Biochemist: A small alanine sits on a helix of the target, with side chains from all the nanobody's CDR loops gathered around it. The target is an ASCH domain-containing protein from Alphaproteobacteria.

Its sequence is: MPAPRDALEHFAFGDSPATADALLALVLQGKKTATCWAASQGLKGSAPNARYVVLDGAGAPRAVIESTELVQRRFDEVPADFAAEEGEGDLSRAHWAAVHEDCFTREGTFAPDMALWCERFRLVEIIGEGADQ

The starting nanobody is: AVQLQASGGGFVQPGGSLRLSCAASGFTDNILFMGWFRQAPGKEREFVSAILLFLGSTYYADSVKGRFTISRDNSKNTVYLQMNSLRAEDTATYYCAAVIGLRPFGESSYDYWGQGTQVTVSS

How should I read the comparisons?

Structural biologist: Every structure is a model, and every binding outcome is computed from it, not measured. Each mutant is compared with the parent sequence, meaning the best design so far. Numbering runs sequentially along each chain, without an antibody scheme.

Biochemist: What happens with Leu102 to Trp, in the binder's CDR3?

Structural biologist: Predicted affinity decreases sharply. Leucine rests against the target's helical Thr19 and Leu23, whereas the mutant has no reliable modeled placement. The indole may be too bulky there, and leucine stays.

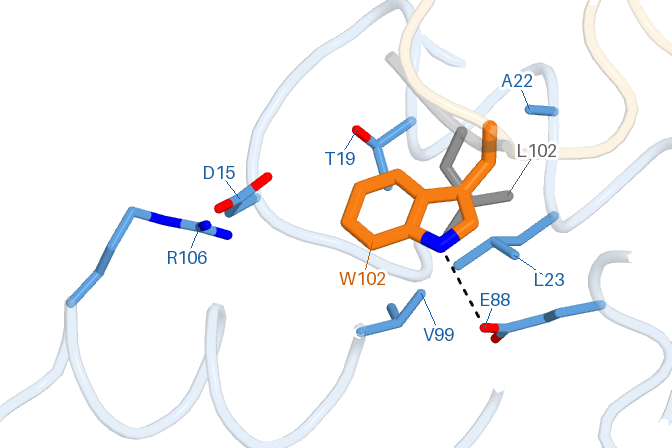
Binder Leu102 to Trp, old side chain gray and new orange, with target residues including Thr19, Leu23 and Glu88 in blue. Here and below, any dashes link polar atoms that lie close in one sampled model; a bond that most other predictions lack is treated as absent in the text.

Biochemist: And Leu52 to His, in CDR2?

Structural biologist: The calculation strongly disfavors it. Leucine lies against the target's Asp21 and Ala22, and with histidine the binding geometry becomes uncertain. A polar ring plausibly fits this close approach to the helix less well than an aliphatic side chain.

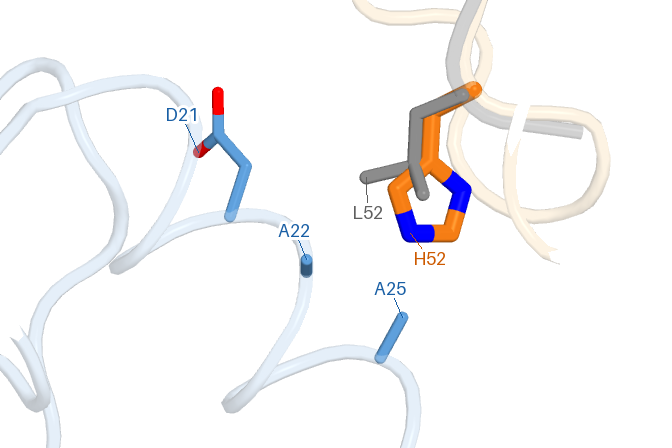
Binder Leu52 to His, laid onto the earlier design's pose, beside target Asp21, Ala22 and Ala25.

Biochemist: What about Arg103 to Tyr, in CDR3?

Structural biologist: Predicted binding is greatly improved, and this mutant becomes the parent sequence. Arginine forms a salt bridge with the target's Asp15 but also sits near the target's positively charged Arg106. Tyrosine gives up the bridge and hydrogen bonds to Arg106, while binder Leu52 gains contact with target Ala25. Replacing repulsion with a hydrogen bond probably outweighs the lost ion pair.

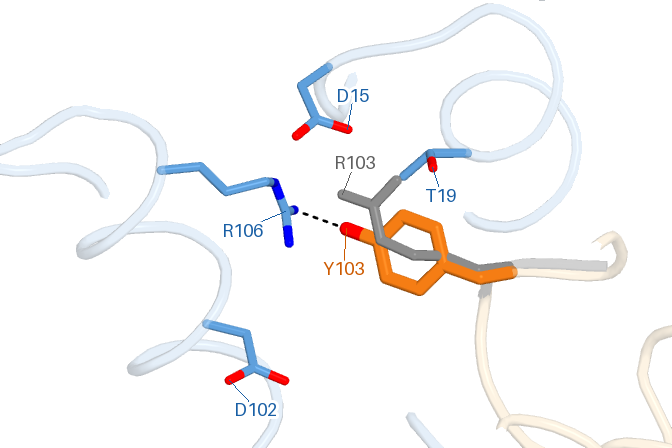
Binder Arg103 to Tyr, with target Asp15, Thr19, Asp102 and Arg106.

Biochemist: How does Phe54 to Ser fare, in CDR2?

Structural biologist: The predicted effect is strongly negative. The phenyl ring covers the target's Ala25, Leu28 and Gln29 on the helix and Ala131 in a loop. Serine only grazes Ala25 and Gln29, presumably leaving much of that nonpolar surface exposed.

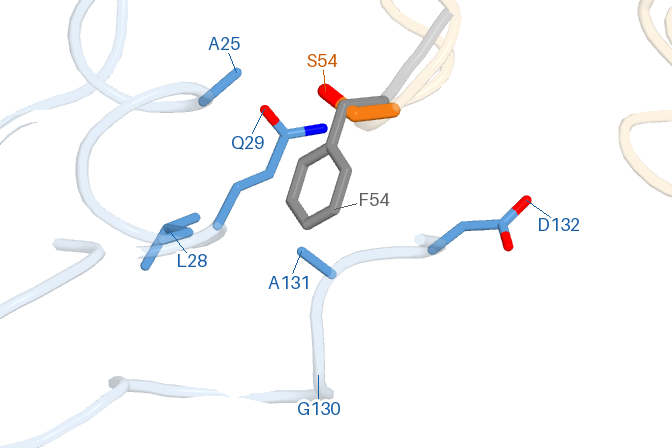
Binder Phe54 to Ser, with target Ala25, Leu28, Gln29 and Ala131.

Biochemist: What does Leu102 to Met do?

Structural biologist: Predicted binding is reduced. In the current parent sequence, leucine touches the target's Thr19, Leu23 and Glu88. Methionine keeps Leu23 and Glu88 and reaches Ala22 and Leu26, but leaves Thr19. Its flexible, unbranched chain may fill the space less snugly.

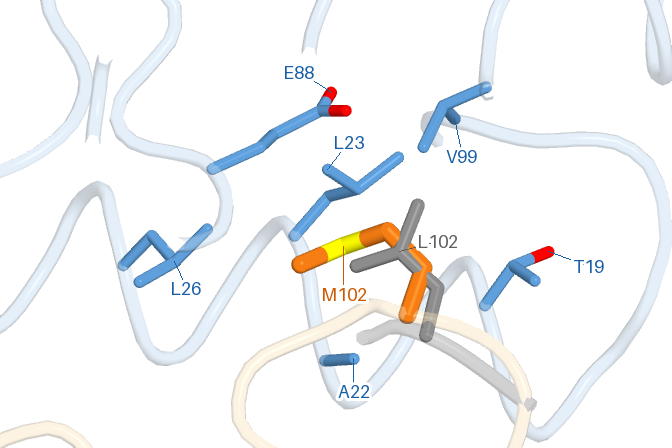
Binder Leu102 to Met, with target Thr19, Ala22, Leu23, Leu26 and Glu88.

Biochemist: And Leu102 to Trp, now that the binder carries Tyr103?

Structural biologist: It is again heavily disfavored by the calculation. Tryptophan retains leucine's partners, reaches the target's Val99 and Cys103, and hydrogen bonds to its Glu88. Elsewhere, though, binder Asp29 loses a backbone hydrogen bond to target Lys31, and binder Leu55 loses target Leu24. The large ring may make its local gains by shifting the rest of the nanobody.

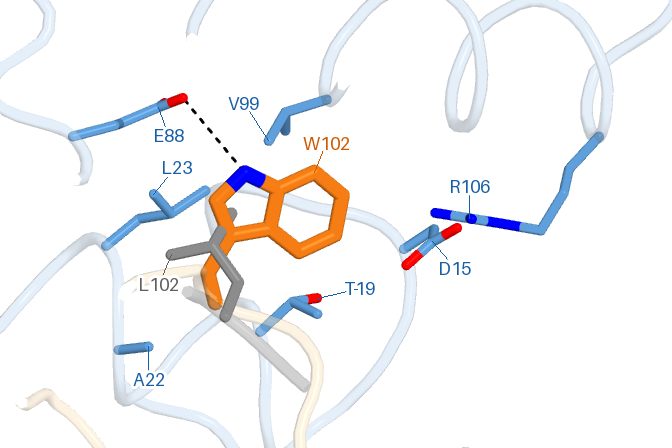
Binder Leu102 to Trp, with target Thr19, Leu23, Glu88 and Val99.

Biochemist: In CDR1, what comes of Phe33 to Val?

Structural biologist: Predicted affinity decreases steeply. Phenylalanine sits against the target's Ala22, and the valine mutant yields no dependable arrangement of the complex. Alanine barely projects from its helix, so the binder probably has to supply the reach, which valine lacks.

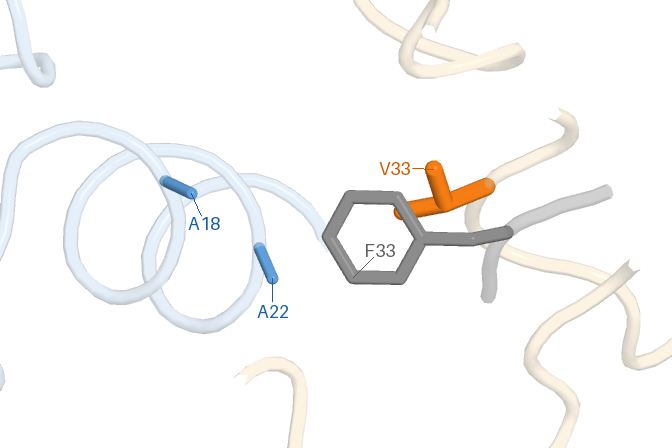
Binder Phe33 to Val, with target Ala18 and Ala22.

Biochemist: How about Phe54 to Met?

Structural biologist: Predicted binding is much reduced. Methionine still meets the target's Ala25, Leu28 and Gln29, but misses Ala131. Taken with serine, this suggests that hydrophobicity alone is insufficient, and that a broad, rigid ring better spans helix and loop.

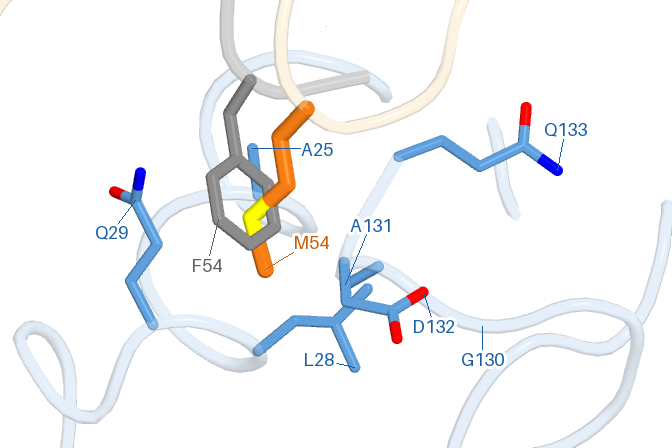
Binder Phe54 to Met, with target Ala25, Leu28, Gln29 and Ala131.

Biochemist: What is the result for Ile100 to Arg, in CDR3?

Structural biologist: Predicted binding is essentially unchanged, so the parent sequence keeps isoleucine. Either residue leans on Gly89 in a target loop. Arginine's aliphatic stem may stand in for isoleucine, and no salt bridge appears with the target's neighboring Asp90.

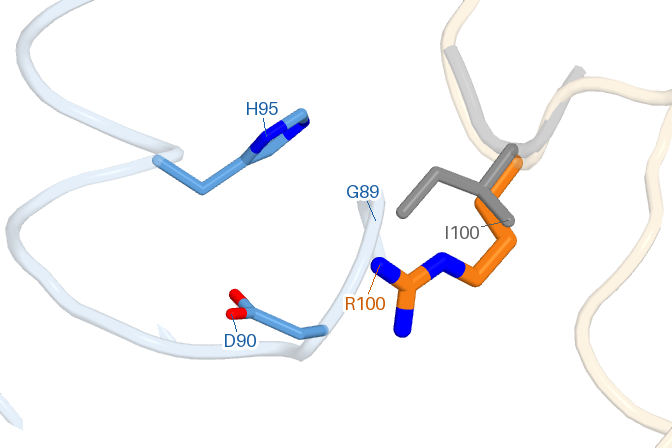
Binder Ile100 to Arg, with target Gly89, Asp90 and His95.

Biochemist: And Leu102 to Gln?

Structural biologist: The predicted effect is negative. Glutamine preserves contact with the target's Thr19 and Leu23, and exchanges packing against Glu88 for a hydrogen bond to it. That bond may not repay the cost of stripping water from an amide beside nonpolar surface.

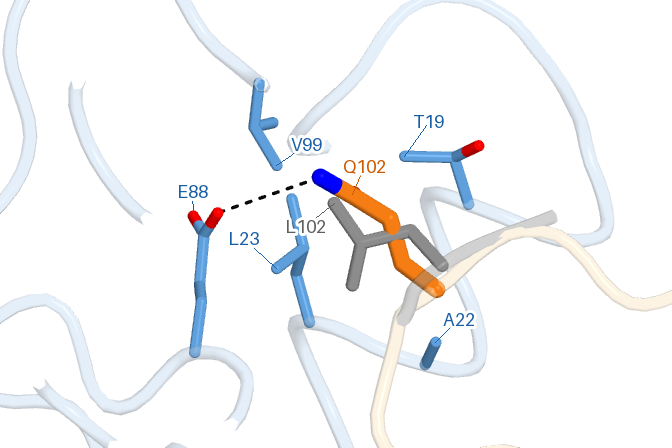
Binder Leu102 to Gln, with target Thr19, Leu23 and Glu88.

Biochemist: What follows from Pro104 to Arg, also in CDR3?

Structural biologist: The calculation disfavors it by a wide margin. Proline nestles against the target's Ala18, the alanine you mention at the outset, but the mutant cannot be placed with confidence. Losing proline's backbone restraint could matter, as could adding a long cation near target Arg106.

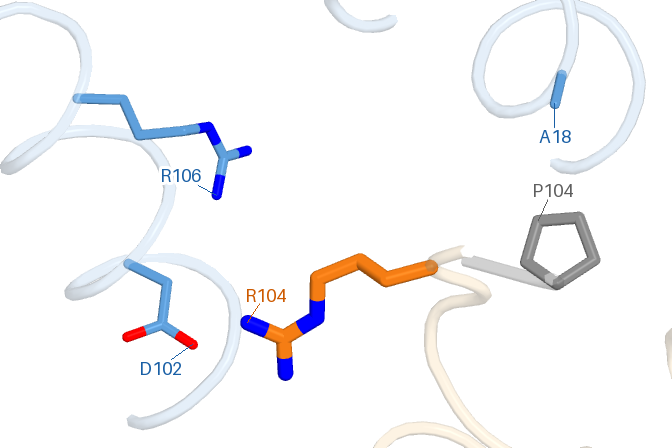
Binder Pro104 to Arg, laid onto the earlier design's pose, beside target Ala18, Asp102 and Arg106.

Biochemist: How does Leu102 to Ile compare?

Structural biologist: Predicted affinity increases, and the edit is carried forward. Isoleucine keeps the target's Thr19, Leu23 and Glu88 and adds Ala22, which binder Leu32 now touches too. Since the side chains are isomers, the likely cause is shape, with branching nearer the backbone suiting this helix face.

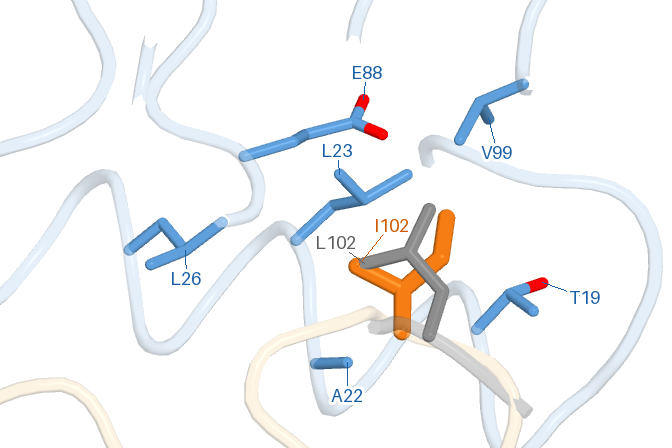
Binder Leu102 to Ile, with target Thr19, Ala22, Leu23 and Glu88.

Biochemist: What about the binder's Val99 to Ala, in CDR3?

Structural biologist: The predicted effect is positive, making this the new parent sequence. Neither valine nor alanine touches the target consistently, so the contacts do not explain the result. An indirect effect on how the loop sits is possible.

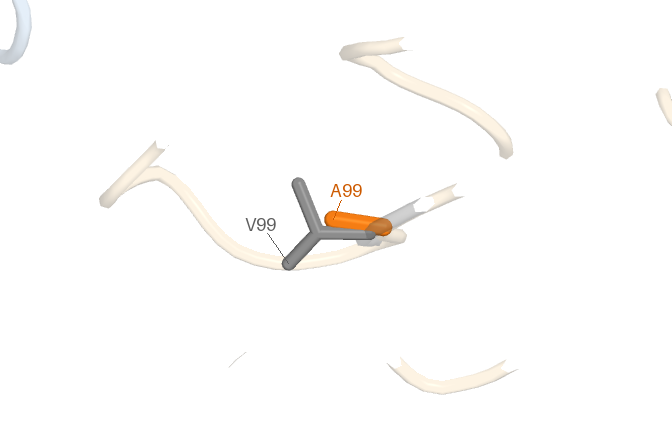
Binder Val99 to Ala, with no target residue close enough to be drawn.

Biochemist: What does Ile102 to Gly do?

Structural biologist: Predicted binding is severely reduced. Glycine removes the side chain that meets the target's Thr19, Ala22, Leu23 and Glu88, and no convincing bound orientation emerges. Both lost packing and a looser backbone could contribute.

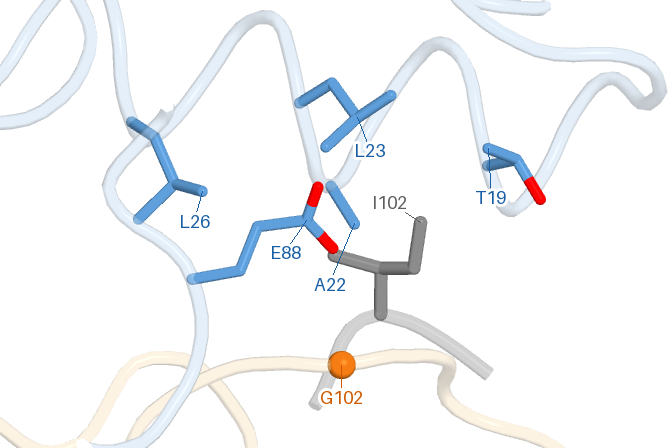
Binder Ile102 to Gly, with target Thr19, Ala22, Leu23 and Glu88.

Biochemist: And Ile102 to Leu, with Ala99 in the binder?

Structural biologist: Predicted affinity decreases, so isoleucine stays. Leucine touches the target's Ala22, Leu23 and Glu88 but not Thr19. Binder Ile100 also loses target Asp90, and binder Tyr103 loses its contact with Thr19 and its hydrogen bond to target Arg106. Because leucine reaches Ala22 here, that contact alone seems not to explain isoleucine's advantage, which may involve positioning its CDR3 neighbors.

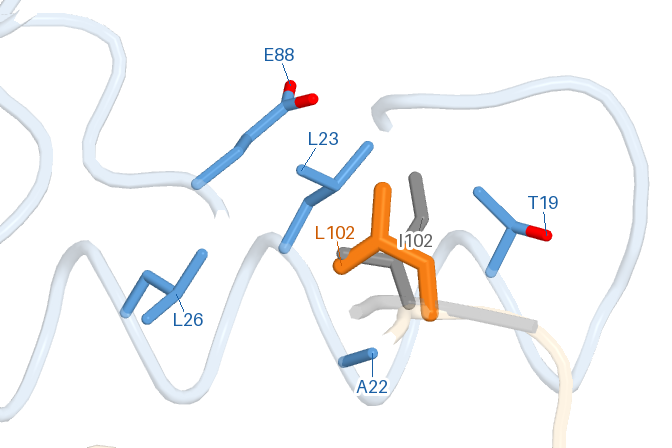
Binder Ile102 to Leu, with target Thr19, Ala22, Leu23 and Glu88.

Biochemist: Which design ranks highest overall?

Structural biologist: The one combining Arg103 to Tyr, Leu102 to Ile and Val99 to Ala. Its predicted binding is greatly improved over the start, and its interface is modeled with confidence.

Its sequence is: AVQLQASGGGFVQPGGSLRLSCAASGFTDNILFMGWFRQAPGKEREFVSAILLFLGSTYYADSVKGRFTISRDNSKNTVYLQMNSLRAEDTATYYCAAAIGIYPFGESSYDYWGQGTQVTVSS

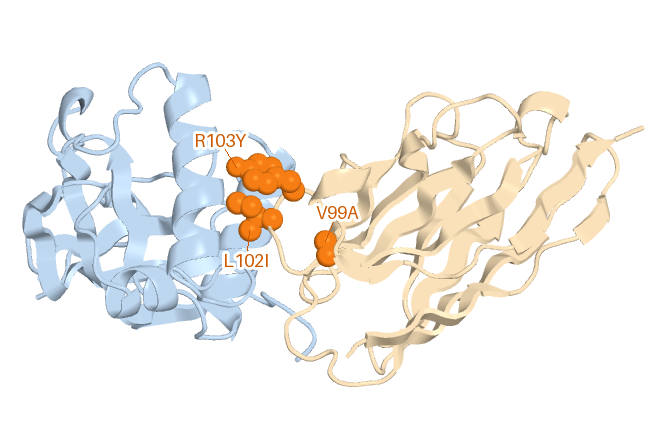
The whole final complex, target pale blue and binder pale orange, with side chains that differ from the start as orange spheres.

Biochemist: So what does this target want from a binder?

Structural biologist: The predictions favor closely fitted, mostly nonpolar side chains along the target helix from Ala18 to Gln29. On the binder, that means Phe33 against Ala22, Leu52 across Asp21, Ala22 and Ala25, Pro104 against Ala18, and the ring of Phe54 bridging the helix and Ala131. Binder position 102 does best with compact, beta-branched isoleucine, and position 103 with neutral tyrosine that hydrogen bonds to target Arg106. Alanine is favored over valine at binder position 99, while position 100 accepts isoleucine or arginine.

The final model also has polar links from binder Asp29, Tyr59 and Lys76 to target Lys31, Asp21 and Asp132, respectively, though no edit tests them directly.

The calculations disfavor arginine at binder positions 103 and 104, histidine at 52, and replacing the rings at 33 and 54 with the smaller side chains tried. At 102 they disfavor methionine and glutamine, and more strongly tryptophan and glycine. Extra local contacts do not by themselves raise predicted affinity, so judge each side chain together with the rest of the interface.